Tuning a nanobody against 5-hydroxyisourate hydrolase

The surface of 5-hydroxyisourate hydrolase covered by this nanobody was a patch of beta strands and neighbouring loops. It offered leucines and a tyrosine for nonpolar contact, histidines and an arginine for polar partners, and exposed backbone for hydrogen bonds. All structures and binding outcomes described here came from computation, and none was measured in an experiment.

Target sequence: MNTRKLSTHVLETSTGKAAPNIKVTVYRLDEIQEWKAIRPGQTNADGRCLLLDHGEFPNGIYKLTFHVGAYFAAKNQTTLYPAIDIIAECNENQNYHIPLLLSPYGYTTYRGT

Starting nanobody: QVQLQESGGGLVQAGGSLRLSCAASGNISSFVVVGWYRQAPGKERELVASILIGDITVYADSVKGRFTISRDNAKNTVYLQMNSLKPEDTAVYYCAAIGYDRDPGDLLDPSNYQYWGQGTQVTVSS

Structure prediction before any mutation:
Amino acid sequence: MNTRKLSTHVLETSTGKAAPNIKVTVYRLDEIQEWKAIRPGQTNADGRCLLLDHGEFPNGIYKLTFHVGAYFAAKNQTTLYPAIDIIAECNENQNYHIPLLLSPYGYTTYRGT
Amino acid sequence: QVQLQESGGGLVQAGGSLRLSCAASGNISSFVVVGWYRQAPGKERELVASILIGDITVYADSVKGRFTISRDNAKNTVYLQMNSLKPEDTAVYYCAAIGYDRDPGDLLDPSNYQYWGQGTQVTVSS
Repeated sequence: MNTRKLSTHVLETSTGKAAPNIKVTVYRLDEIQEWKAIRPGQTNADGRCLLLDHGEFPNGIYKLTFHVGAYFAAKNQTTLYPAIDIIAECNENQNYHIPLLLSPYGYTTYRGT
Repeated sequence: QVQLQESGGGLVQAGGSLRLSCAASGNISSFVVVGWYRQAPGKERELVASILIGDITVYADSVKGRFTISRDNAKNTVYLQMNSLKPEDTAVYYCAAIGYDRDPGDLLDPSNYQYWGQGTQVTVSS
């Protein structure tokens, strides 16, 4: 039985602060190569979101869609990104923490430990 | 054990320049964030500049356009180039870092940083 979690954190690098209230949708690639939506999520006040926990997180290829356009629009800011997709292969028996470092015209992602 | 060591502080006249260095005992590329904080007498520590993975930089408004943070992984060092110095820049400057085992959180909040140097004094005379 898998006890691992899939989680993220969003830091807005243009302000140096965590980014709350960003909607994040998780998809898993199925056997016919189609993205199947699993669940919606949203970053909390600290910019964190638990996306999947044990029993919900089989091995596979996942897509995290960060709906950042709405986030910046709510702040009256222009961005290049209506959304940002991060695709990750999650086949290790350990937690996956995949943060997003976000600005209106650039981003970086990495795997936390 | 991670250790950070600042160097390059000193006395400089207003309008002058200094370059601070932060050397790490471990591999500098093992940090998500390396940054510079400063603390003037009677004030709280404040963010000056940070460099994140992907060479993303963040600057305090008070130093934007005057200070440049950079990283040299081959020398295992982060630099703060300080130009057009003002008396208000007088402070102890600290190097600080966050590893991959902690989220950066609010970069302006010093409590989010795991590792700190001892500090180097910068004094800008008028």

In the starting model, the nanobody's CDR1 loop set Val32 against the target's Tyr110. From CDR2, Leu52, Ile53, Ile56 and Val58 together covered target Thr13, Leu101, Thr108 and Tyr110. In CDR3, Tyr100 met target Tyr110 and Thr113, Asp103 sat among target His9, Arg48 and His97, and Pro104 and Leu107 rested on target Leu11. A script chose the substitutions, applying each round's to the current lead, the best design so far.

Round 1 combined L52F and D103Y, and the modelled interface deteriorated sharply. Leu52 had rested on target Leu101, while Asp103 had formed a salt bridge with target Arg48 and a hydrogen bond to His97. The variant could not be placed reliably on the target. Losing the negative charge was a plausible cause, although either new ring might also have been too bulky.

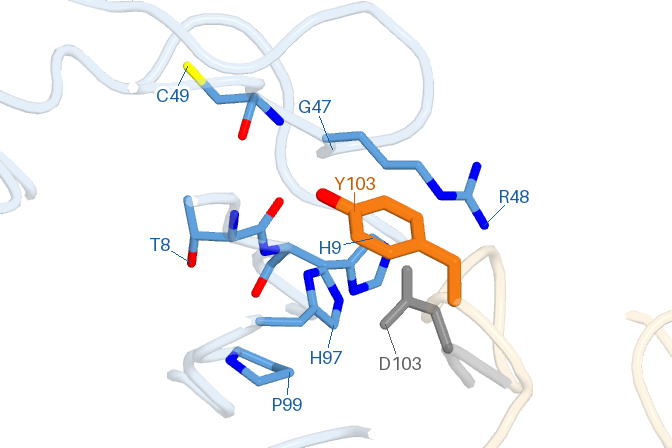
D103Y overlaid on the earlier pose, with the old side chain gray, the new one orange and target residues, including His9, Arg48 and His97, blue. Throughout, dashed lines are the polar contacts of just the one model drawn; the discussion ignores those that don't recur across predictions.

Round 2 tried L108Q, and predicted binding was essentially unchanged. The binder's Leu108 had only grazed target Thr15, Gly16 and Lys17, so there was probably little to lose. Glutamine made no lasting contact, and although binder Asp106 gained contacts with target Lys17 and Ala18, the substitution was not kept.

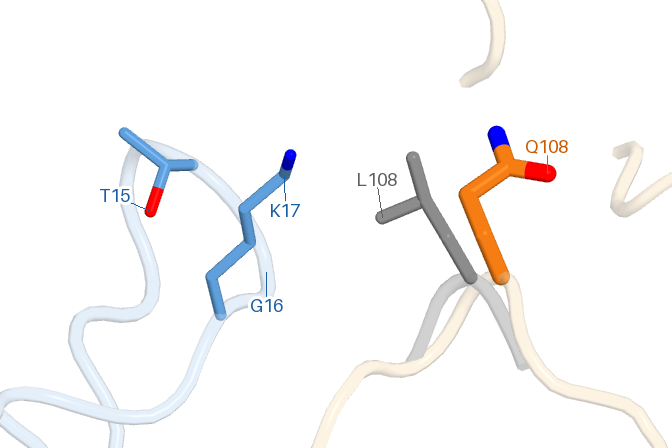
L108Q beside target Thr15, Gly16 and Lys17.

With L107A in round 3, the nanobody was predicted to bind far more weakly. Leu107 had nestled against target Leu11 and Gly16, sharing a backbone hydrogen bond with the glycine. The alanine variant had no dependable binding position, suggesting that the larger side chain helped anchor CDR3.

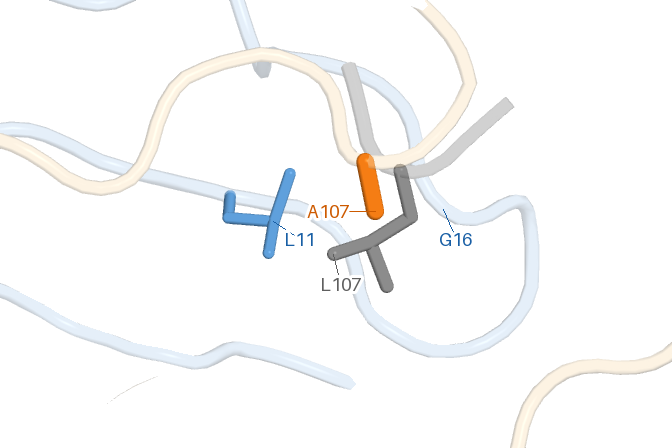
L107A with target Leu11 and Gly16.

Round 4 introduced D106F, and the predicted effect was strongly negative. Asp106 had merely brushed target Gly16 and Lys17, so lost contacts hardly explained why the variant's placement became uncertain. A large nonpolar ring may have fitted poorly at this point in the loop.

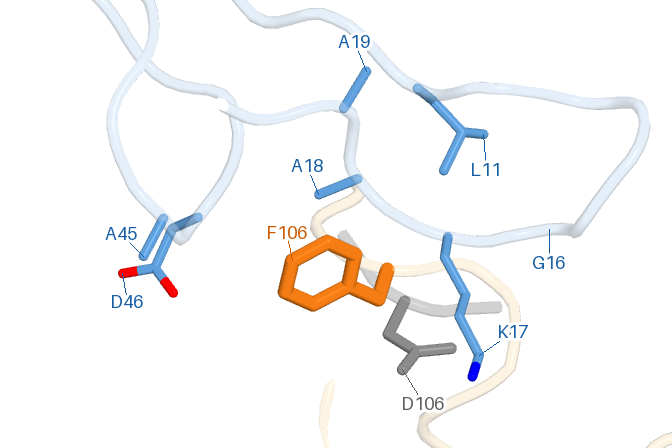
D106F overlaid on the earlier pose, near target Gly16, Lys17, Ala18 and Asp46.

Round 5 paired V32S with D103H and greatly reduced predicted binding. No convincing arrangement of the complex emerged. Serine offered less nonpolar surface than valine to target Tyr110, and histidine could not supply a negative charge for target Arg48. Either change could have been responsible.

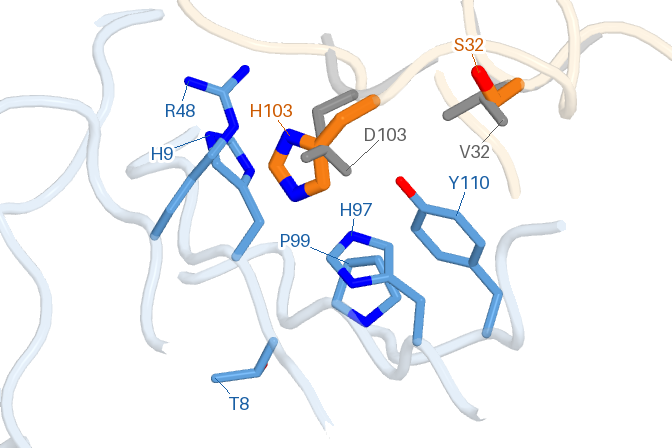
V32S and D103H overlaid on the earlier pose, with target His9, Arg48, His97 and Tyr110.

In round 6, I53S and D103L were predicted to impair binding severely. Ile53 had spanned target Leu101, Thr108 and Tyr110, and the variant, stripped of both that side chain and the acidic one, found no reliable fit. Because Asp103 had again been replaced alongside another residue, its importance remained an inference.

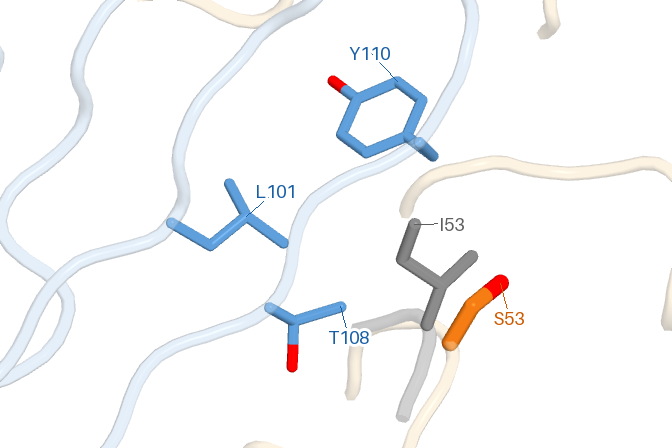
I53S overlaid on the earlier pose, facing target Leu101, Thr108 and Tyr110.

Round 7 made the substitution G54S, and the modelled interface deteriorated badly. Gly54 had no persistent contact with the target, yet serine left the binding position in doubt. Glycine permits tight spacing and backbone angles that other residues resist, and CDR2 may have depended on one of these.

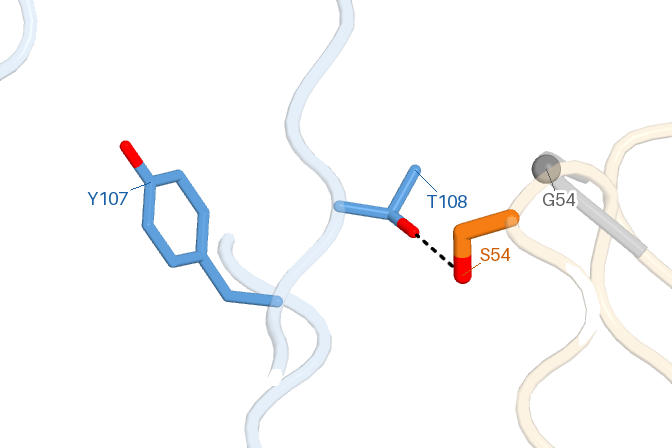
G54S near target Tyr107 and Thr108.

V58S and L108T came together in round 8, and predicted binding was reduced. Val58 had leaned on target Thr13, and the variant could not be positioned with confidence. Since binder position 108 had tolerated glutamine, suspicion fell on the lost valine, though threonine could have carried its own cost. The starting design remained the current lead.

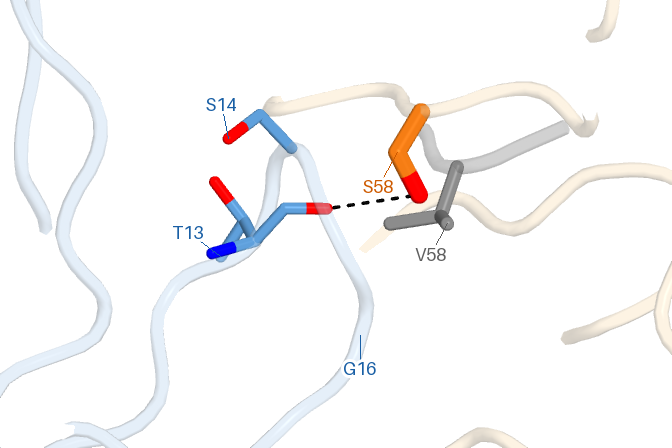
V58S beside target Thr13, Ser14 and Gly16.

Round 9 tested L108F, and the modelled interface improved. Like the leucine before it, phenylalanine only skimmed target Thr15 and Gly16, so the contacts did not explain the gain. This variant became the current lead.

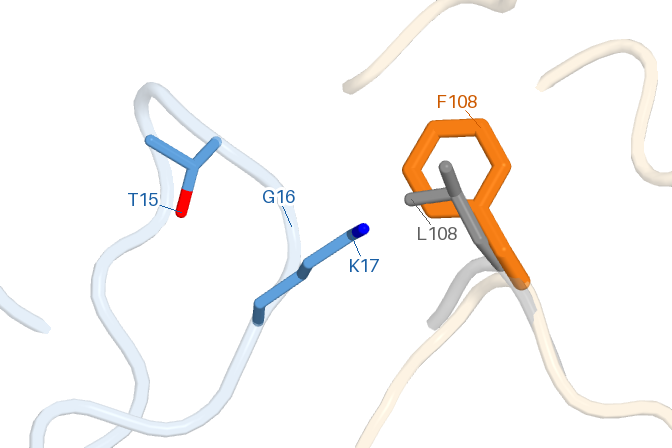
L108F next to target Thr15, Gly16 and Lys17.

Round 10 added L107H, with a strongly negative predicted effect. Leucine's contacts with target Leu11 and Gly16 gave way to an uncertain placement. Taken with the alanine result, this suggested that the site called for both the size and the nonpolar character of leucine.

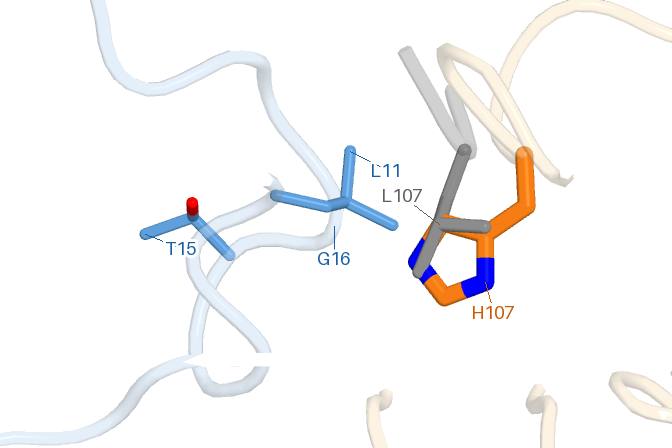
L107H with target Leu11, Thr15 and Gly16.

The round 11 variant, carrying P104L and F108W, was predicted to bind more weakly. Leu104 kept proline's contact with target Leu11, and its backbone hydrogen-bonded to His9. Trp108 bonded to the backbone of target Thr15 and lay against Gly16 and Lys17. Binder Asp103, however, lost its packing against target His9. That loss, or the loss of proline's rigidity, may have outweighed the new contacts, but the substitutions were not tested separately.

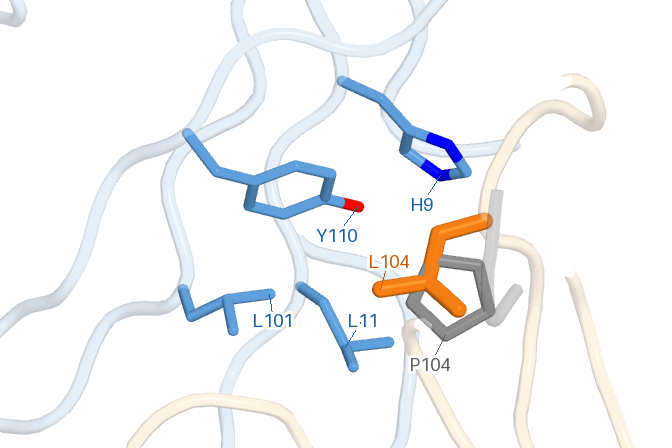
P104L among target His9, Leu11, Leu101 and Tyr110.

Round 12 brought G105N, and predicted binding was greatly improved. Gly105 had made only glancing contact with target His9, Leu11, Gly16 and Lys17. Asparagine, whose amide can both donate and accept hydrogen bonds, bonded to target His9 and Arg48, while its backbone paired with that of Ala18. These links probably seated CDR3 more firmly, and Asn105 joined Phe108 in the current lead.

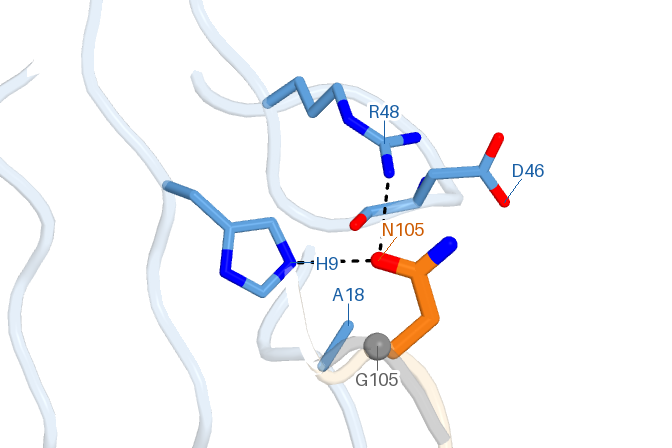
G105N with target His9, Ala18, Asp46 and Arg48.

Round 13 applied G54S to this new background, where it was predicted to impair binding severely. Serine pressed against target Thr108, which glycine had only brushed in the current lead. Elsewhere, binder Ile56, Asp106 and Leu107 lost their respective interactions with target Leu101, Lys17 and Leu11. Such scattered losses suggested that even a small side chain here shifted the whole nanobody.

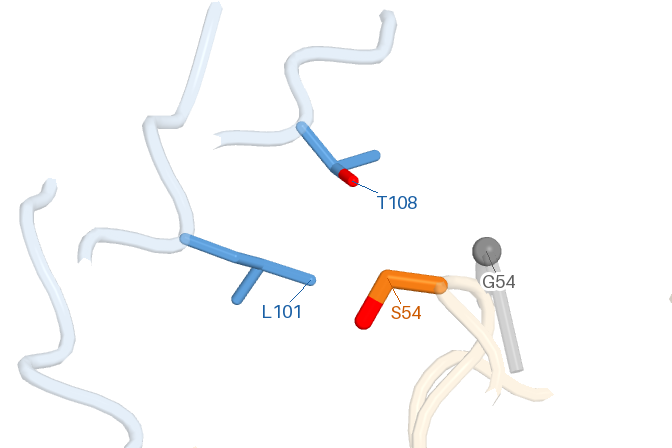
G54S near target Leu101 and Thr108.

Round 14 combined Y100L and N105I, and the design was predicted to bind more tightly. Leu100 preserved the packing against target Tyr110 and the backbone pairing with Thr113, though a further hydrogen bond to Thr113 disappeared. Ile105 gave up the bonds to target His9 and Arg48, kept the backbone link to Ala18 and settled against Asp46. Binder Pro104 gained contact with target His9, while binder Ile53 drew away from target Leu101 and Thr108.

Neither substitution could be credited alone. Still, asparagine's polar side chain was dispensable in this combination, hinting that the backbone link was the more useful feature of position 105. Both substitutions entered the current lead.

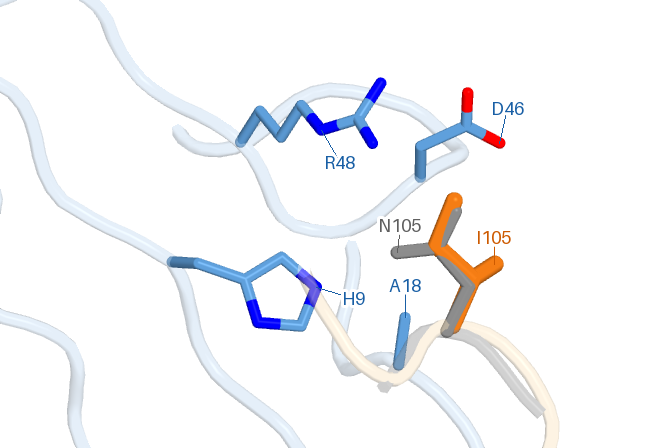
N105I with target His9, Ala18, Asp46 and Arg48.

D106N, in round 15, left predicted binding about the same. In the current lead, Asp106 formed a salt bridge with target Lys17, whereas the similarly sized but neutral asparagine simply lay against that lysine. The charge pairing therefore seemed to add little. Aspartate stayed.

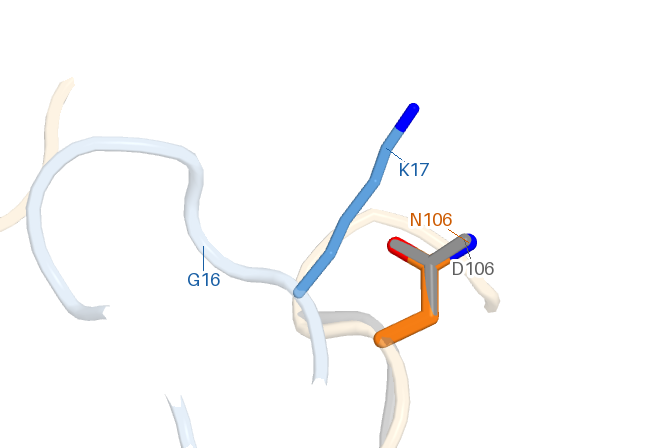
D106N beside target Gly16 and Lys17.

Round 16 tried I105L with D106E, and the modelled interface deteriorated. Leu105 retained the backbone bond to target Ala18 and touched His9, Asp46 and Arg48, and binder Asp103 gained packing against that arginine. The longer Glu106 met target Lys17 without a salt bridge. Asparagine had lost the same bridge harmlessly, so side-chain shape at either position seemed the likelier cause. The pair was dropped.

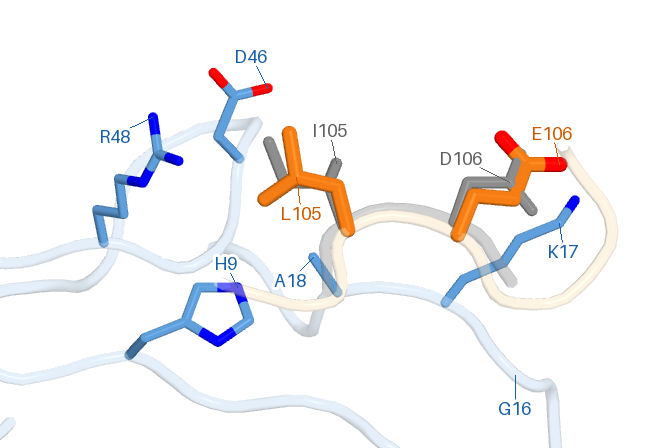
I105L and D106E with target His9, Lys17, Ala18, Asp46 and Arg48.

The best design overall came from round 14 and differed from the start by Y100L, G105I and L108F, all in CDR3. Its interface was modelled with confidence, and it was predicted to bind far more tightly than the starting nanobody.

Final nanobody: QVQLQESGGGLVQAGGSLRLSCAASGNISSFVVVGWYRQAPGKERELVASILIGDITVYADSVKGRFTISRDNAKNTVYLQMNSLKPEDTAVYYCAAIGLDRDPIDLFDPSNYQYWGQGTQVTVSS

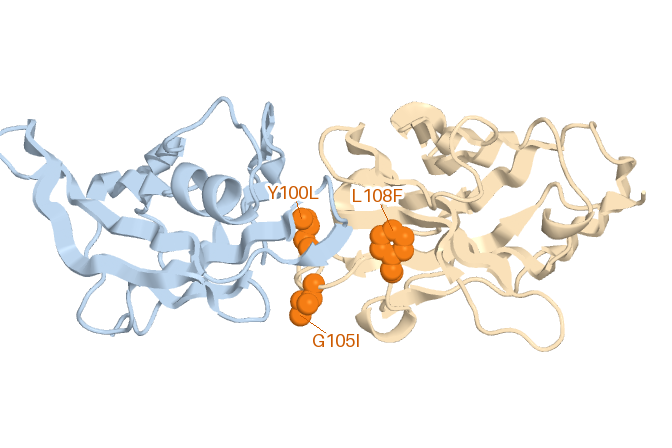
The whole final complex, with the target pale blue, the nanobody pale orange and the Y100L, G105I and L108F side chains as orange spheres.

Against this target, the predictions favored a CDR3 that paired its backbone with the target's, through positions 100, 105 and 107 meeting target Thr113, Ala18 and Gly16. Leucine was preferred at 107, beside Pro104 on target Leu11. Position 105 did well with asparagine, or with isoleucine alongside Leu100, and phenylalanine helped at 108. The best model also kept an acidic Asp103 facing target Arg48, and nonpolar residues at 32, 52, 53 and 56 over target Tyr110, Leu101 and Thr13, although none of these was tested alone.

The predictions argued against alanine or histidine at binder position 107, serine in place of Gly54, and a bulky ring at 106, where a compact aspartate or asparagine sufficed. They also disfavored every combination that removed Asp103 or Pro104, or that traded a nonpolar contact in CDR1 or CDR2 for serine.